Scientist: Which surface does this antibody Fv cover on its target, DNA primase from Azospirillum thermophilum?

Target: MPSPRPVSFDRVNAAALAALPAILARLFPAGKREGAEFVIGNLNGDPGRSLRVSYRKGCWRDFSADIGGADPVSLVAAKERVSQIEAARLLGRMLGVDHG

Starting design: VH: EVQLQESGPSLVKPSQTLSLTCSVTGDSNPKRARSWIRKFPGNKLEYMGYITKGDNTLYHPSLKSRISITRDTSKNQYYLQLNSVTTEDTATYYCASGSGSVWGAGTTVTVSS VL: DIVLTQSPATLSVTPGDSVSLSCRASQSLSNFLHWYQQKSHESPRLLIKYASESVSGIPSRFSGSGSGTDFTLSINSVETEDFGMYFCQQTKAFPYTFGGGTKLEIK

Modelled complex:
Amino acid sequence: MPSPRPVSFDRVNAAALAALPAILARLFPAGKREGAEFVIGNLNGDPGRSLRVSYRKGCWRDFSADIGGADPVSLVAAKERVSQIEAARLLGRMLGVDHG
Amino acid sequence: EVQLQESGPSLVKPSQTLSLTCSVTGDSNPKRARSWIRKFPGNKLEYMGYITKGDNTLYHPSLKSRISITRDTSKNQYYLQLNSVTTEDTATYYCASGSGSVWGAGTTVTVSS
Amino acid sequence: DIVLTQSPATLSVTPGDSVSLSCRASQSLSNFLHWYQQKSHESPRLLIKYASESVSGIPSRFSGSGSGTDFTLSINSVETEDFGMYFCQQTKAFPYTFGGGTKLEIK
């Protein structure tokens, strides 16, 4: 069994932030841009406005559900129902970034 | 005024399933995440997980194999099931909104033979 | 998991003193840090959200500051009803975690 490489959350999050519009469009096809934020209804991707993601910071909050996270890895972890490490690996593969 | 109230047994035997109900009253937001948080002896708090609209759940990794959070919107209730309990599951259990904006009164559950 | 370390574990003060409670995170939280109070025989209540944002119904003597890894809850002129436990919580990343608490007690 090969040893997994250590995950670099900072590297993955920085790469995800640089490509965030494309990532969000892929993860949430029903979402849309409202100024500096991406807007979607919830983590399931339903239409609506309660879940907001900052393009600049990569943080997200669902204002109706009162949940959130501070970076793109945390968003993918919540959406895909996986660990932070698994979410970082998913993002790294999507972006072609060495997760570490 | 939004109020959360836990109900269920106060004593559960090891290996059994702990089942708790949270009743939500008042003008609650139906989109608010419904969560469970427990407080162990010694004041350690643990955010156990949540359920959101569309039955999207997220569970603490240490509980993932034995926890289930479900809801019944017609009754304004949501539920915790924790399978295969041990004495280490002895805690005060709180239902809460979201990450912790509103908390129920708490119910103490002892796991003992 | 993100570890939150609260200090001191116990803080003994006289009503009227001003105090600061510390919460340090094992990694940067940006401002995704919240403060709760739990008095004896009560459930926790939210005091401060997102490091420094006020919460409706909470006395103005409670304030929060900090970002990144170092956060402070300040109580200006402690009142007798303020004695109890104080917890910080991070919501940067799931699982959301709490600090071990600071007990504020009468000297």

Colleague: It covers a patch of strands and loops, with helices along one edge. All structures and outcomes here are computed, not measured. Binder residues are marked HC (heavy chain) or LC (light chain), and unmarked residues belong to the target. Numbering is sequential along each chain.

Scientist: HC K53 hydrogen-bonds to N44 through its backbone, while HC N56 bonds to N44 and R81. What do HC K53→D and HC N56→L do in CDR-H2?

Colleague: They give a predicted gain, and both carry forward. HC D53 hydrogen-bonds to N42 and HC L56 rests against L43, although HC R32 loses its D66 salt bridge and its backbone-to-backbone bond with S64. The new polar and hydrophobic contacts may outweigh those losses, but neither swap can be credited alone.

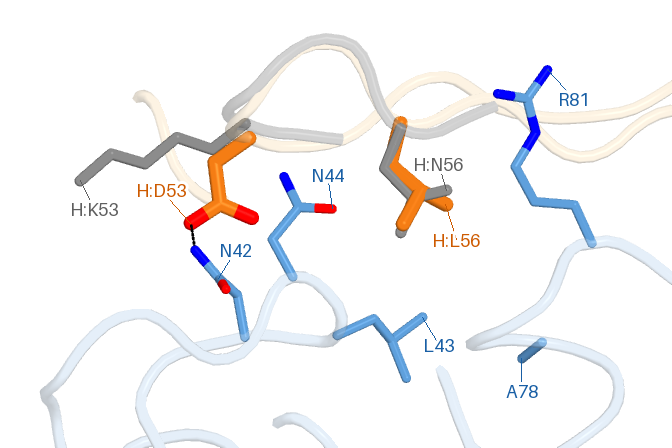
HC K53→D and HC N56→L near N42, L43, N44 and R81, with old side chains gray, new ones orange and target residues blue. Dashes in these pictures mark polar contacts in a single prediction; only those that persist from model to model count as bonds in the text.

Scientist: HC T57 grazes R81, and LC F32, in CDR-L1, lies against C59, R61, G69 and A70. What about HC T57→D with LC F32→W?

Colleague: That is a large predicted loss against the best design so far, and no reliable pose emerges. Tryptophan might crowd the phenylalanine's site, but there are no contacts to confirm it.

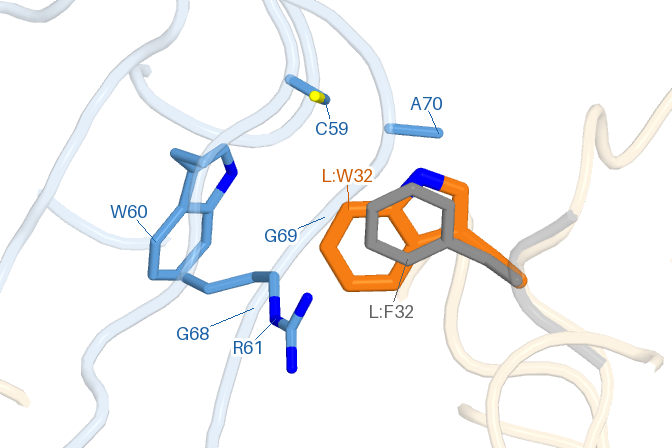
LC F32→W, overlaid on the earlier pose, beside C59, R61, G69 and A70.

Scientist: LC Y50, in CDR-L2, hydrogen-bonds to R61. LC K92, in CDR-L3, contacts A70 and forms a salt bridge with D71. Suppose we take LC Y50→T and LC K92→S?

Colleague: Predicted binding is essentially unchanged, and neither swap is kept. LC T50 only brushes R61, while LC S92 loses the salt bridge but retains a backbone bond to A70. That suggests both original side chains are dispensable.

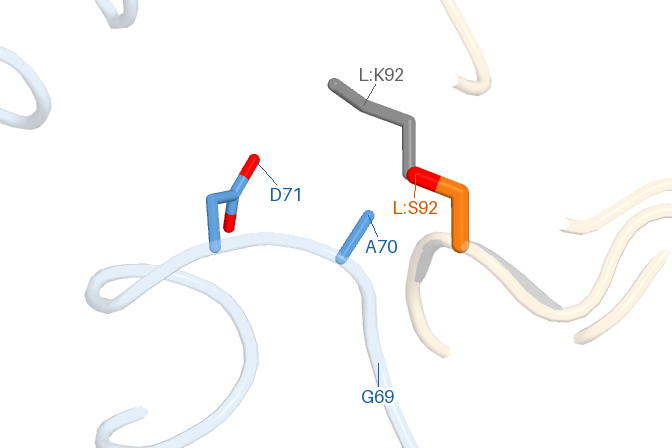
LC K92→S beside G69, A70 and D71.

Scientist: And HC D53→S with LC Y50→W, where the old residues hydrogen-bond to N42 and R61, respectively?

Colleague: The pair is computed to be unfavorable. Each new residue touches the same partner without the hydrogen bond, and LC F32 loses contact with R61. Since the previous design tolerates losing the R61 bond, the missing N42 bond or tryptophan's bulk seems the likelier cause.

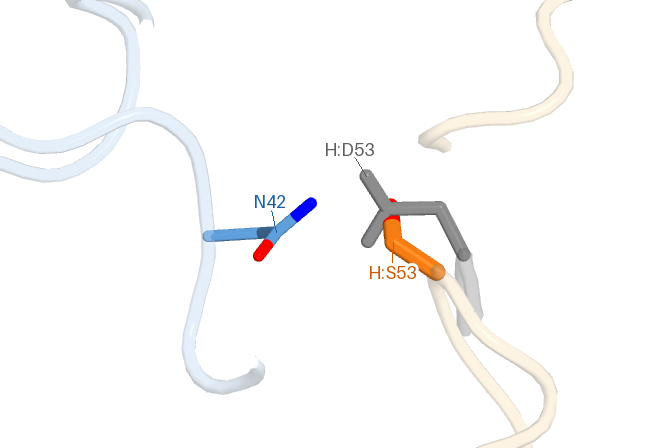
HC D53→S beside N42.

Scientist: In CDR-L3, LC K92 pairs with D71 and LC Y96 hydrogen-bonds to the G68 backbone. How do LC K92→R and LC Y96→M fare?

Colleague: This design is much less likely to bind, by the model. Arginine preserves lysine's contacts, but methionine finds no stable partner, so I suspect the missing tyrosine hydroxyl. LC F94 also loses its backbone bond to Q84, and HC D53 sits near the similarly charged D46.

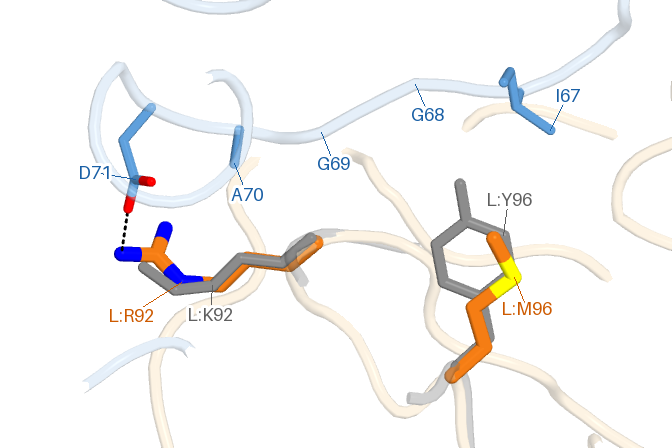
LC K92→R and LC Y96→M near G68, A70 and D71.

Scientist: In CDR-H2, HC T52 just reaches A65 and HC L56 leans on L43. What follows from HC T52→I and HC L56→G?

Colleague: They are predicted to destabilize the complex greatly, leaving its arrangement uncertain. Glycine removes a packing side chain and may loosen the loop, though isoleucine could also fit poorly.

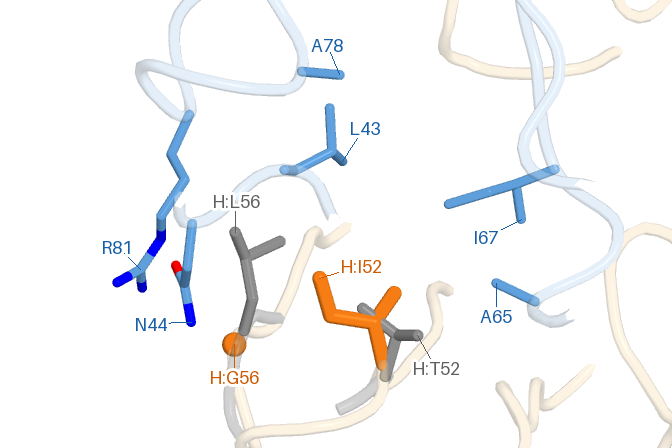
HC T52→I and HC L56→G, overlaid on the earlier pose, near L43, A65 and I67.

Scientist: HC L58 sits against A78 and R81, while LC T91 skims G68, G69 and A70. What of HC L58→R plus LC T91→S?

Colleague: The predicted loss is large, with no dependable placement of the binder. A positive charge beside R81 could be repelled, but that is only an inference.

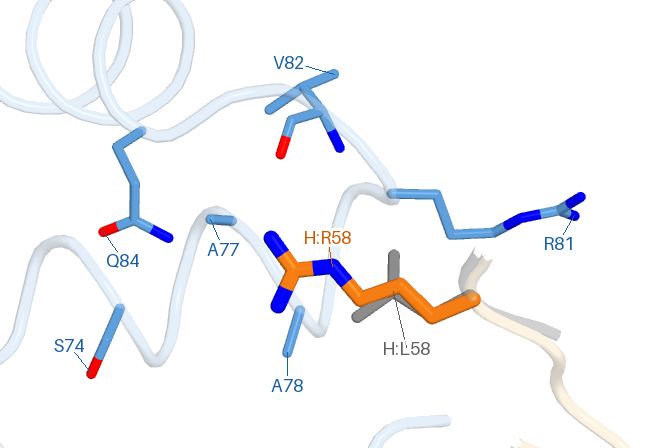
HC L58→R, overlaid on the earlier pose, near A78, R81 and Q84.

Scientist: HC R32, in CDR-H1, hydrogen-bonds to the S64 backbone, and HC S101, in CDR-H3, to D66. How about HC R32→H and HC S101→G?

Colleague: Together they are computed to be strongly unfavorable, and the pose is unresolved. Histidine has less reach and glycine has no hydroxyl, so both bonds may be lost.

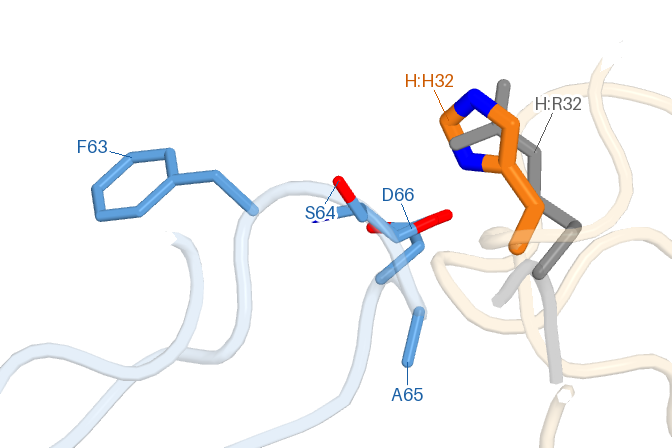
HC R32→H, overlaid on the earlier pose, near S64, A65 and D66.

Scientist: What if HC R32→P replaces that S64 partner, along with HC G54→S at a glycine that grazes N44?

Colleague: Binding becomes far less likely, by the model. The binder sits differently, with HC P32 brushing G96 and the HC S54 backbone bonding to R26. Adding proline or removing glycine restricts the backbone, which may reshape these loops.

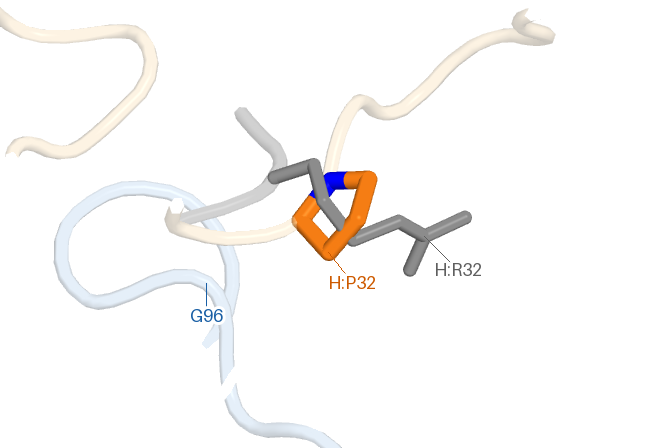
HC R32→P near G96, with the old binder overlaid on the new pose.

Scientist: Consider HC R32→L with LC F32→H. The arginine bonds to S64, and the phenylalanine covers the patch around C59 and A70.

Colleague: A large predicted loss follows. The binder shifts: HC L32 meets G96 and D98, LC H32 bonds to D10, and the CDR-H2 contacts with N42 and L43 disappear. Leucine cannot make arginine's side-chain bond, and histidine is more polar than phenylalanine, so either could contribute.

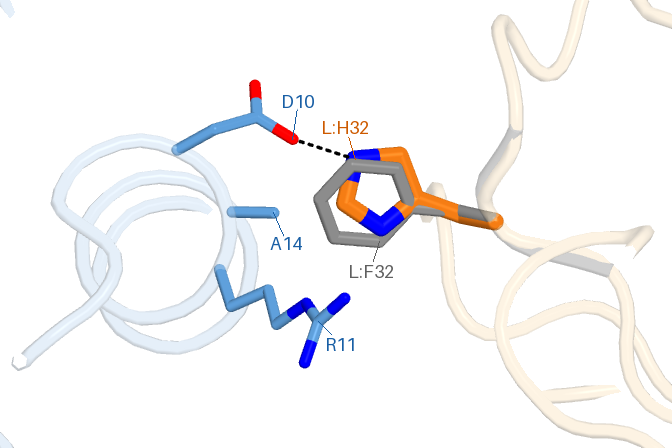
LC F32→H near D10, R11 and A14, with the old binder overlaid on the new pose.

Scientist: HC L56 contacts L43, and HC G98, in CDR-H3, lightly touches A65, D66 and I67. What happens with HC L56→Q and HC G98→A?

Colleague: The complex is predicted to be sharply destabilized, with no trustworthy pose. There may be no room for even a methyl group at HC 98, or glutamine may suit L43 poorly.

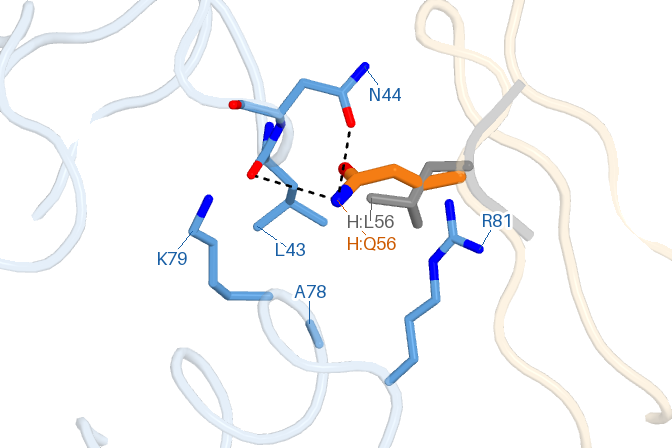
HC L56→Q near L43, N44, A78 and R81.

Scientist: And HC L56→R at that L43 contact, with HC S99→T where the serine's backbone pairs with that of D66?

Colleague: This is computed to be about neutral, so the best design so far stands. HC T99 keeps the backbone bond. HC R56 still lies against L43 and adds hydrogen bonds to N44 and the backbones of A78 and K79, perhaps offset by repulsion from K79.

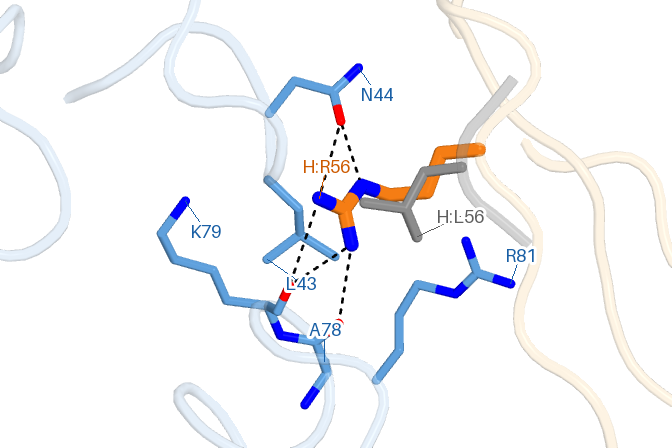
HC L56→R near L43, N44, A78 and K79.

Scientist: HC A33, in CDR-H1, nestles against A65, their backbones hydrogen-bonded. What does HC A33→L do, combined with HC L56→I beside L43?

Colleague: That design is far less likely to bind, by the model. In a displaced pose, HC L33 skims L95 and G96, while HC I56 meets R26 and M94. Isoleucine is the milder change, so crowding at HC 33 is my guess.

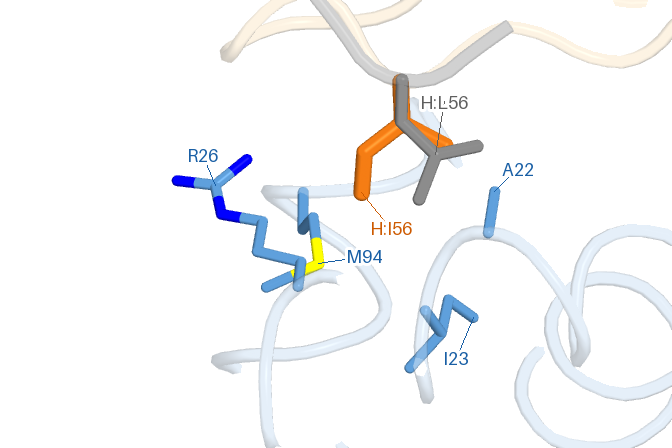
HC L56→I near R26 and M94, with the old binder overlaid on the new pose.

Scientist: HC K31 rests on S64, and HC S101 bonds to D66. What about HC K31→L and HC S101→N?

Colleague: The combination is computed to be highly unfavorable. Without a credible pose, contacts cannot explain it. Both designs that replace HC S101 fare badly, hinting that its small hydroxyl side chain matters, though each includes another swap.

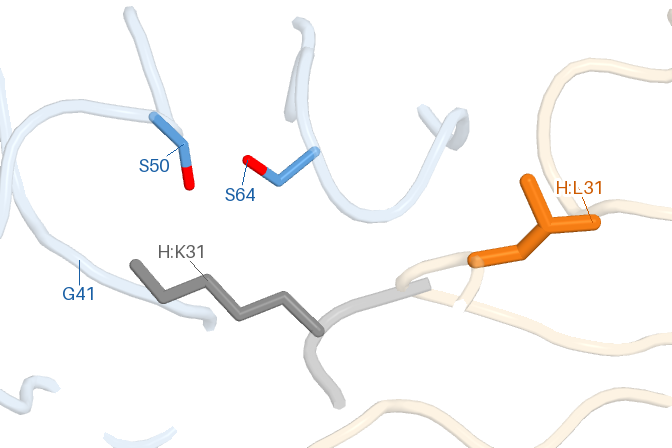
HC K31→L, overlaid on the earlier pose, near G41, S50 and S64.

Scientist: With HC L56 against L43 and HC T57 only grazing R81, what comes of HC L56→V and HC T57→W?

Colleague: They are predicted to stabilize the complex, and both are kept. HC V56 touches N42, L43 and N44, while HC W57 lies against R81 and bonds to it through its own backbone. HC D53 loses its packing against N42 but keeps the hydrogen bond. Aromatic rings often pair well with arginine, and compact valine may fit the target loop, but their contributions cannot be separated.

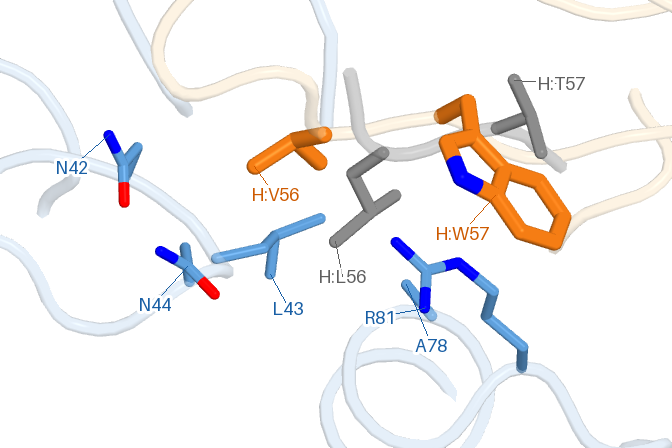
HC L56→V and HC T57→W near N42, L43, N44 and R81.

Scientist: Which design is best overall?

Colleague: That one, a predicted gain over the start with a confidently modelled interface. It carries HC K53→D, HC N56→V and HC T57→W, all in CDR-H2.

Final design: VH: EVQLQESGPSLVKPSQTLSLTCSVTGDSNPKRARSWIRKFPGNKLEYMGYITDGDVWLYHPSLKSRISITRDTSKNQYYLQLNSVTTEDTATYYCASGSGSVWGAGTTVTVSS VL: DIVLTQSPATLSVTPGDSVSLSCRASQSLSNFLHWYQQKSHESPRLLIKYASESVSGIPSRFSGSGSGTDFTLSINSVETEDFGMYFCQQTKAFPYTFGGGTKLEIK

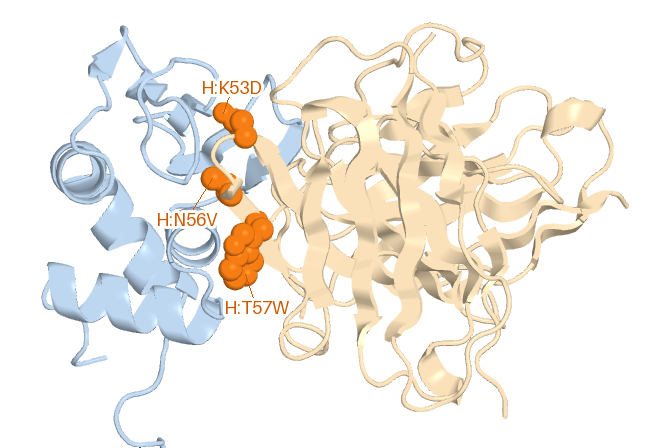
The whole final complex, with the target pale blue, the binder pale orange and side chains that differ from the start as orange spheres.

Scientist: So what does this target want from a binder?

Colleague: The predictions favor keeping the backbone bonds from HC A33 to A65, HC S99 to D66 and LC K92 to A70. Around these, they favor hydrogen-bonding side chains: HC R32 for S64, HC S101 for D66 and LC Y96 for G68. HC Y50 covers I67, LC F32 covers C59 and A70, and HC L58 covers A78 and R81. In CDR-H2, the preferred combination is aspartate at HC 53 facing N42, a compact hydrophobic residue at HC 56 against L43, and tryptophan at HC 57 beside R81. LC 50 and LC 92 tolerate smaller side chains.

Because the swaps come in pairs, the warnings are tentative. The predictions argue against extra bulk at HC 33, HC 98 or LC 32, positive charge at HC 58, and removing the side chains that hydrogen-bond to S64, D66 and G68.